A binder for this site on ribosome-binding factor A from Candidatus Doudnabacteria faces a mixed chemical problem: an exposed strand edge offers backbone hydrogen bonds, while the surface around it mingles hydrophobic and charged side chains. The structures and binding effects that follow come from computation rather than experiment.

Target: MSRRTEKVASLIQHEVGEFIIKLELPALTTISKVEITPDLKWGKLWVTVMGDDKEQKEVLSILGENLPELQRSLNQKLEMKFVPRIKFVLDHGEEYAAKINELLRKAHESR

Starting nanobody: QVQLQESGGGVVGPGGSLRLACAFSGRTSGILEVAWFRQTPGEERDFVAAIRSSDGSTSYGDFVEGRFTITRDNAKNTVNLQMNFLKPEDTADYYCAAETLEYPGVVTIYWGQGTQVTVSS

A model of the two together, with the target as the first chain:
Amino acid sequence: MSRRTEKVASLIQHEVGEFIIKLELPALTTISKVEITPDLKWGKLWVTVMGDDKEQKEVLSILGENLPELQRSLNQKLEMKFVPRIKFVLDHGEEYAAKINELLRKAHESR
Amino acid sequence: QVQLQESGGGVVGPGGSLRLACAFSGRTSGILEVAWFRQTPGEERDFVAAIRSSDGSTSYGDFVEGRFTITRDNAKNTVNLQMNFLKPEDTADYYCAAETLEYPGVVTIYWGQGTQVTVSS
């Protein structure tokens, strides 16, 4: 990822993080990574949702409903010629096992 | 809600071939892309290959060097990875993943449980 895309990714991650807090989602939701295409047209916002299946579906619904507003906010705040079109990506699976108990992350580091 | 199950792993000598299959079931109509990743203990997952549902376009990780081919069989709801000219470095757990559309602009990644490939001299 180029230095330009890394700068854009950092700006987006900051703004989306603030936006998500304001949504008061029914489960803890964080942005774990932002990936921007080299042409700056697209951005993937990788999200982590700490909830059961019902809560995760509700979060995804709320994110989808509010995505146009978030996109407009990004377009206004980033003061750039080209602001990437964003989408949310939930990584459903591997991440949960690692997270839940490694609160515990004691000696055994399996992933 | 998509379930993925890998199969086809095993033990093979250097230069040999294996064919992995990823079978998906459940709500398969929303699948946008299916990919293979591989992982060795203590490392992050490496991208191997992907195939896009919309136009069948494919992409490969650099280390593949033309040795692997990803294909999709819509009739069987499978994505296959043909692996030729295998090297000891290809030894890993191989996982398939599906990028699935949930809402406009919102996708979920579902993973299979993995299948072991061992290339031993």

Numbering runs sequentially along each chain, not by an antibody scheme. The nanobody's CDR3 loop starts out paired with the target strand from Phe88 to Leu90 and leaning on the helix bearing Leu60. Each design mutates the incumbent, the best nanobody so far.

## Serine at 107

What does V107S do? It is predicted to strengthen binding and becomes the incumbent. Serine keeps valine's backbone hydrogen bonds to the target's Phe88 and Leu90 but gives up packing against Val89. The binder's Glu99 also loses its salt bridge to Lys87. These contacts do not explain the gain.

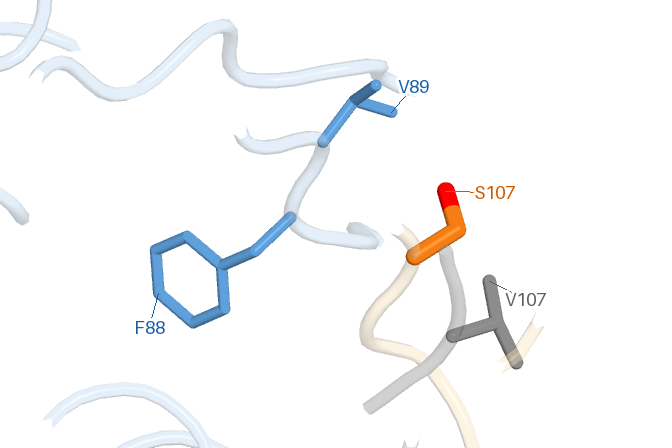
V107S beside Phe88 and Val89, with the old side chain gray, the new one orange and target residues blue. Throughout, dashed lines are the polar contacts of just the one model drawn; the text follows the consensus of the predictions, so the two can differ.

## Isoleucine at 104

How does P104I compare? Predicted binding is about the same, so proline stays. Both residues only graze the target's Leu67, suggesting that this position contributes little packing.

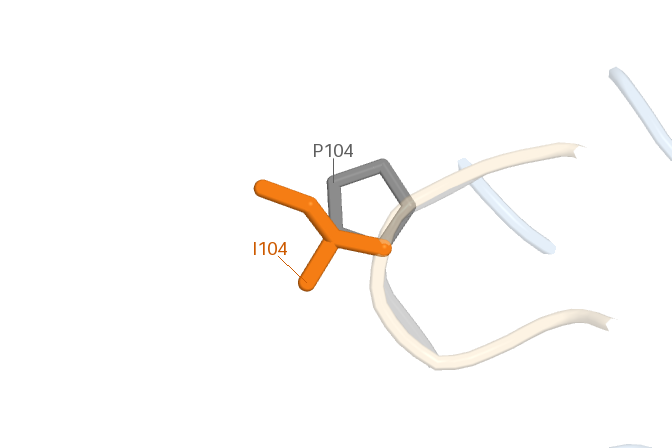
P104I, with no target residue close enough to be drawn.

## Isoleucine at 106

What follows from adding one carbon with V106I? The predicted effect is negative, and valine stays. Isoleucine keeps valine's contacts with the target's Leu60, Leu63 and Phe88 and also reaches Gly64, but the pose shifts. Valine may already fill the space between helix and strand.

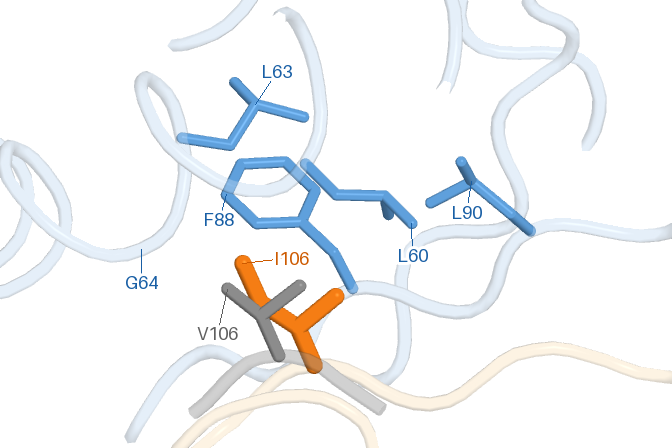
V106I among the target's Leu60, Leu63, Gly64 and Phe88.

## Positions 99, 108 and 109

How does E99W/T108V/I109V fare? Predicted binding is much weaker, with no reliable pose, and the design is dropped. Tryptophan cannot keep the salt bridge that the incumbent's Glu99 makes with the target's Lys44. Position 108, against Leu90 and His92, loses its hydroxyl, and 109 has less bulk to offer Trp46, Val89 and Asp91. Any of these could matter.

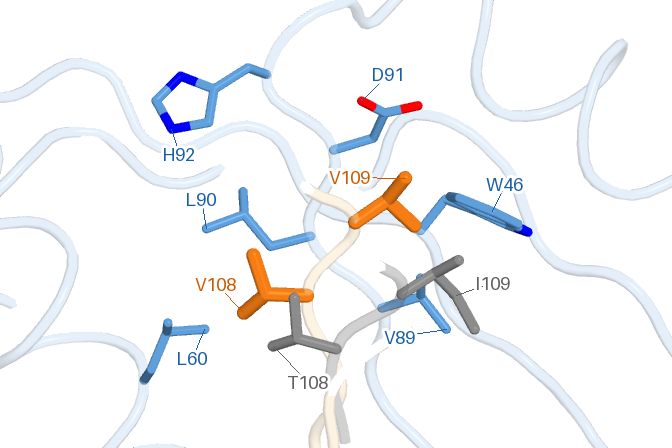
I109V and T108V near the target's Trp46, Val89, Leu90 and His92.

## Positions 103, 104 and 109

What about Y103N/P104L/I109V? It underperforms badly in silico, leaving the incumbent in place and no dependable contacts to inspect. The mutations remove a ring lying on the target's Leu60 and Ser61, release proline's constraint on the loop and again shorten Ile109. Their effects cannot be separated.

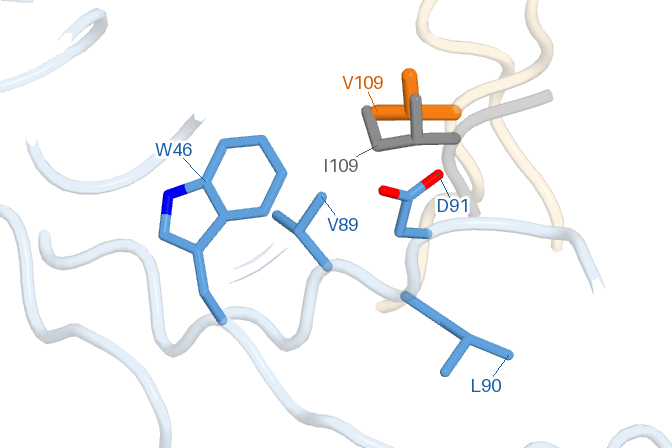
I109V near the target's Trp46, Val89, Leu90 and Asp91.

## Positions 101, 103 and 107

Where does L101P/Y103G/S107V lead? The model finds it far less likely to bind and cannot place it confidently, so it is discarded. It undoes the serine substitution and removes Tyr103's packing on the target helix. Leu101 has no lasting target contact, but a new proline close to a new glycine could reshape the loop.

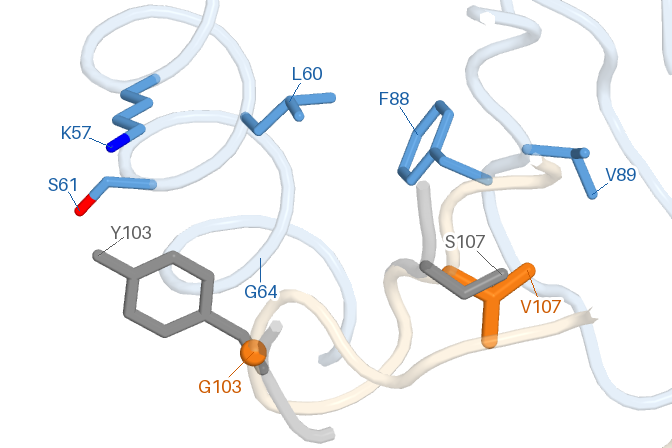
S107V and Y103G near the target's Leu60, Ser61, Phe88 and Val89.

## Positions 107 to 109

What happens with S107M/T108F/I109Q? Predicted binding is weaker, the pose is uncertain, and the incumbent stands. All these positions lie along the target strand. Methionine and phenylalanine add bulk there, while glutamine puts a polar amide where isoleucine meets Trp46 and Val89. Crowding and lost hydrophobic contact are both plausible.

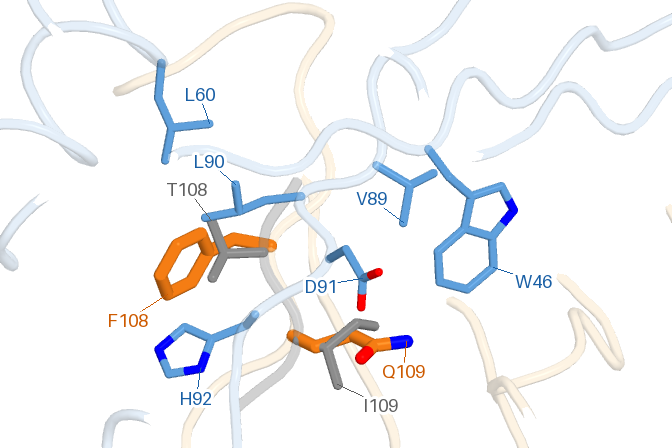
I109Q and T108F near the target's Trp46, Leu60, Val89 and His92.

## Positions 33, 107 and 109

How do the conservative-looking changes E33D/S107T/I109T turn out? They are predicted to weaken binding greatly, yield no trustworthy pose and are set aside. Aspartate shortens a CDR1 side chain that forms a salt bridge with the target's Arg111. Threonine adds branching at 107 and makes 109 smaller and more polar beside Trp46. No single cause is isolated.

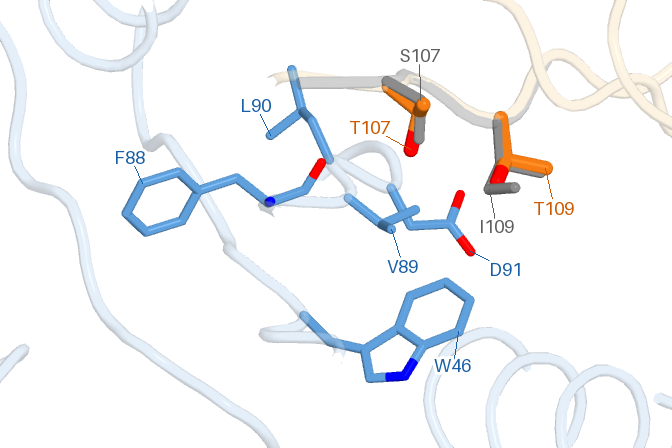
I109T and S107T laid onto the earlier pose, near the target's Trp46, Phe88 and Val89.

## Positions 105, 107 and 108

What comes of G105R/S107G/T108L? The predicted effect is strongly negative, with no convincing pose, and none is kept. The backbones of Gly105 and Ser107 hydrogen-bond to the target strand. Arginine brings bulk and positive charge near the target's Lys87, and glycine may loosen the pairing; leucine's part is unknown.

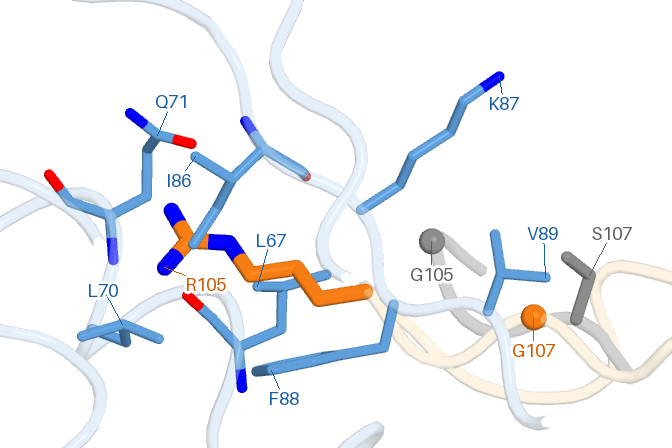
G105R and S107G laid onto the earlier pose, near the target's Leu67, Lys87 and Phe88.

## Positions 102, 103 and 108

What does E102F/Y103V/T108I bring? It outperforms the incumbent in silico and replaces it. Glutamate lay against the target's Leu60, and phenylalanine covers Lys57 as well. Val103 only brushes Leu60 and Gly64, giving up tyrosine's packing, while position 108 turns from Leu90 and His92 toward Leu60. A more hydrophobic cover for Leu60 may explain the gain, though the credit is shared.

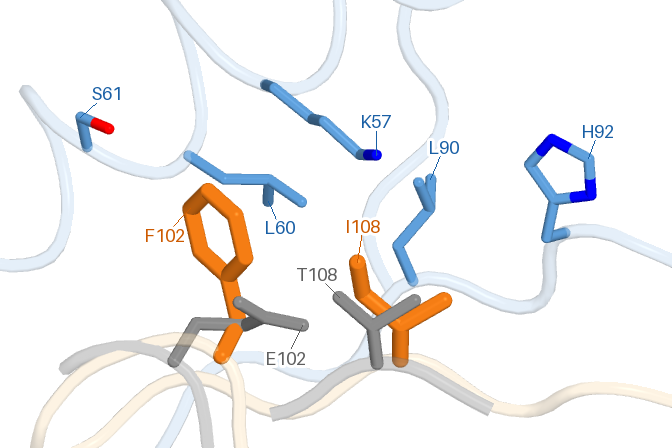
T108I and E102F near the target's Lys57, Leu60, Leu90 and His92.

## Positions 105, 107 and 110

What is the effect of G105S/S107D/Y110T? Binding is predicted to weaken, so the incumbent remains. The strand hydrogen bonds survive, Ser105 meets the target's Leu67 and Lys87, and Asp107 gains Val89 packing and a salt bridge to Lys87. Thr110, however, loses tyrosine's contact with His92. That loss, or the cost of stripping water from aspartate, may outweigh the additions.

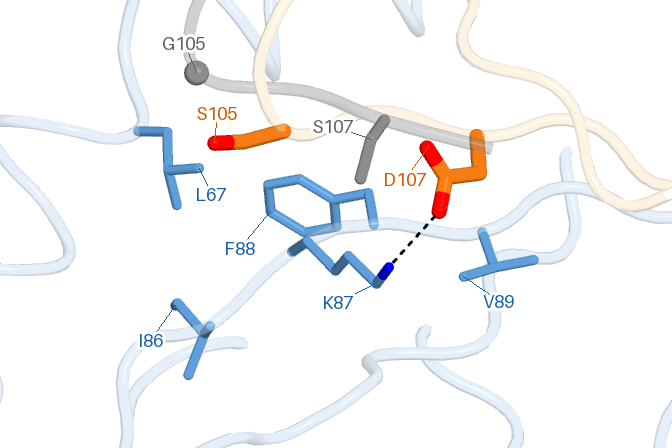
S107D and G105S near the target's Leu67, Lys87, Phe88 and Val89.

## Aspartate at 102

How does F102D perform? Predicted binding is far weaker, and phenylalanine stays. Aspartate forms a salt bridge with the target's Lys57 but abandons the ring's packing on Lys57 and Leu60. An exposed ion pair, competing with water, probably cannot replace that hydrophobic contact.

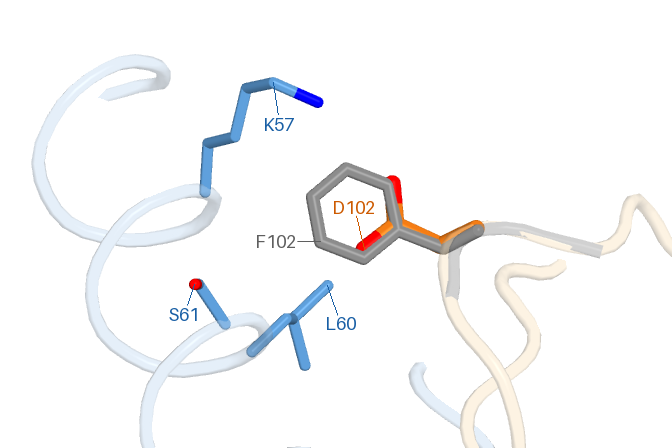
F102D beside the target's Lys57, Leu60 and Ser61.

## Aspartate at 105

And G105D? It leaves predicted binding essentially unchanged, so glycine is retained. Aspartate preserves the backbone bond to the target's Phe88, touches Leu67 and Lys87, and forms a salt bridge with Arg85. The pose shifts, and that adjustment may offset the new contacts.

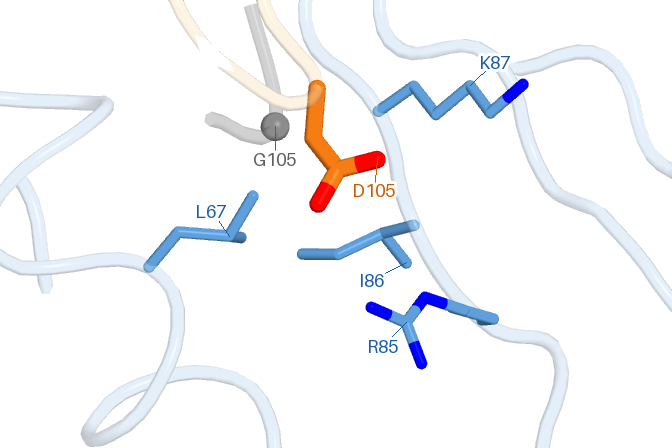
G105D near the target's Leu67, Arg85 and Lys87.

## Positions 104, 108 and 109

What results from P104L/I108F/I109V? It is much less likely to bind, by the model, and is dropped without a well-defined pose. The loop loses a proline, a rigid ring replaces the isoleucine on the target's Leu60, and Ile109 shrinks. Every design with I109V has done poorly, but it never appears alone.

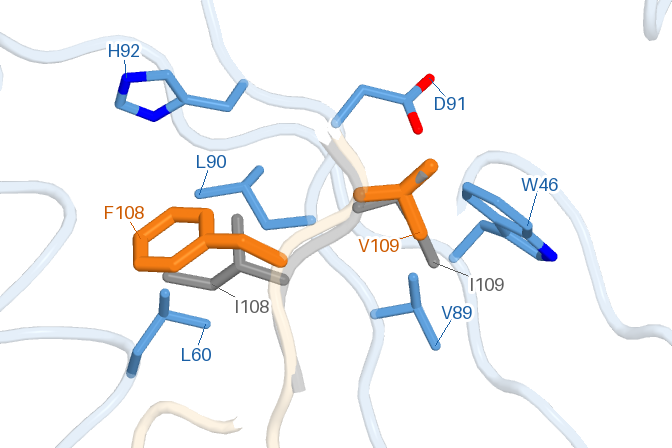
I109V and I108F near the target's Trp46, Leu60, Val89 and Leu90.

## Serine at 102

How does the small, neutral substitution F102S fare? It underperforms in silico, and phenylalanine again stays. Serine loses the target's Lys57 and scarcely reaches Leu60, and the pose moves. Since both serine and aspartate fall short, the ring's packing itself appears to matter.

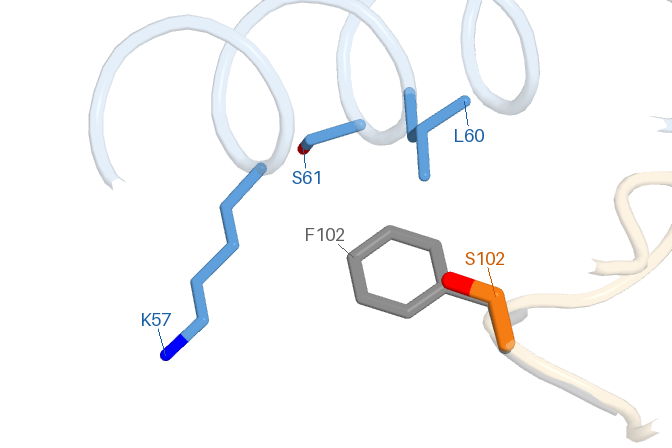
F102S beside the target's Lys57, Leu60 and Ser61.

## Positions 34, 52 and 100

What does V34T/R52K/T100S change? Predicted binding is stronger, making this the incumbent. These positions, in CDR1, CDR2 and CDR3 respectively, make no persistent target contact before or after. An indirect effect on loop shape is possible, but the contacts give no explanation.

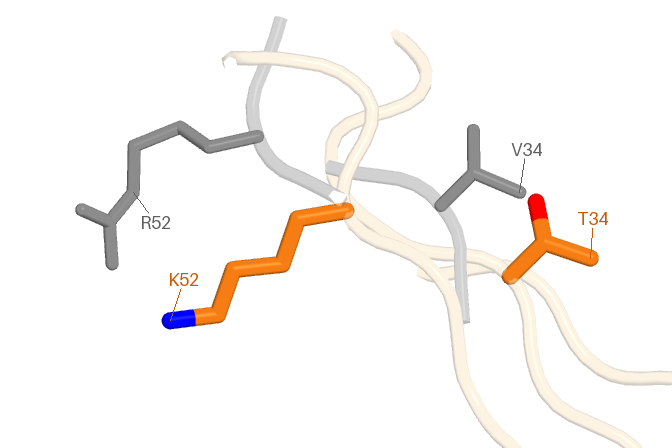
R52K and V34T, with no target residue close enough to be drawn.

## Positions 105, 108 and 110

How does G105P/I108P/Y110K behave? It is predicted to weaken binding sharply, has no credible pose and is not kept. Proline lacks a backbone NH and restricts the chain, which could disturb both Gly105's bond to the target's Phe88 and the stretch where Ile108 meets Leu60 and Leu90. Lysine also adds positive charge where Tyr110 skims the target's Lys57 and His92.

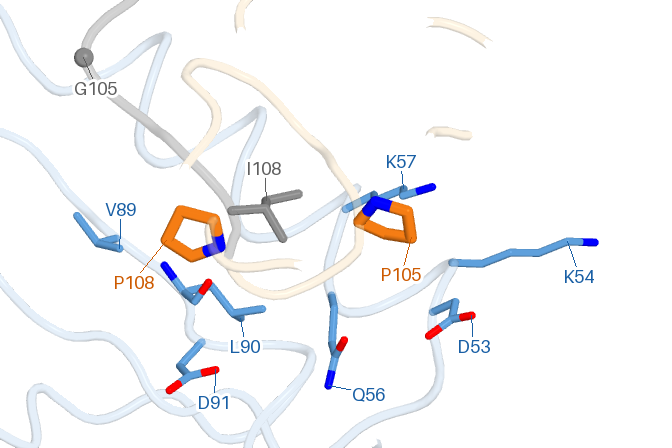
G105P and I108P laid onto the earlier pose, near the target's Lys57, Val89 and Leu90.

## Positions 102, 105 and 109

What does F102W/G105I/I109T do? The predicted effect is large and negative, with no firm pose, so the incumbent holds. Tryptophan enlarges the ring on the target's Lys57, Leu60 and Ser61, isoleucine may crowd the strand pairing at Phe88, and threonine offers Trp46 less hydrophobic surface. The blame cannot be assigned.

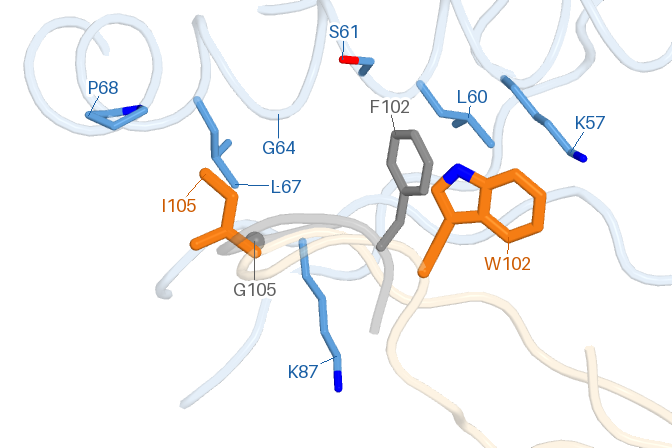
F102W and G105I near the target's Lys57, Leu60, Leu67 and Lys87.

## What the target asks for

The best design overall carries V34T/R52K/T100S/E102F/Y103V/V107S/T108I. Its predicted binding is much stronger than the starting nanobody's, though its modelled interface is only moderately confident.

Final nanobody: QVQLQESGGGVVGPGGSLRLACAFSGRTSGILETAWFRQTPGEERDFVAAIKSSDGSTSYGDFVEGRFTITRDNAKNTVNLQMNFLKPEDTADYYCAAESLFVPGVSIIYWGQGTQVTVSS

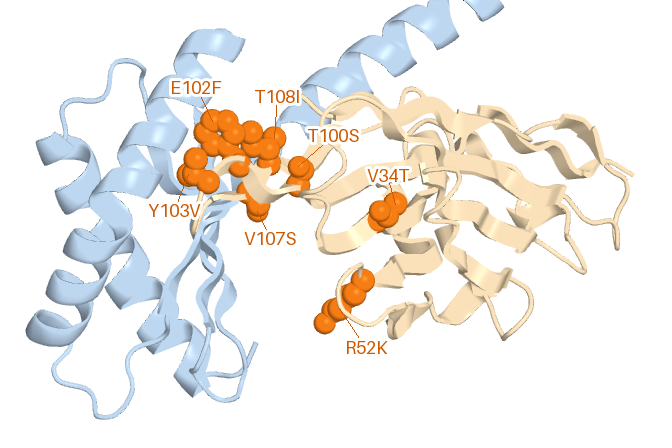
The final complex, with the target pale blue, the binder pale orange and side chains that differ from the start as orange spheres.

The predictions favor a loop that pairs with the target strand through the backbones of binder residues 105, 107 and 109, which bond to Phe88, Leu90 and His92. Glycine suits 105, with aspartate tolerated, and serine is preferred to valine at 107. Ile109 covers the target's Trp46 and Val89; every design replacing it loses ground, though always alongside other mutations. At the margins, the binder's Glu99 pairs with Lys87 and its framework Trp111 hydrogen-bonds to Asp91.

Around the target's Leu60, the predictions favor fitted hydrophobic side chains: phenylalanine at 102, valine rather than isoleucine at 106 and, on less direct evidence, isoleucine at 108. They argue against trading the ring at 102 for a small polar or acidic residue, and more tentatively against proline or extra bulk along the paired strand. A new salt bridge is no assurance of stronger predicted binding here.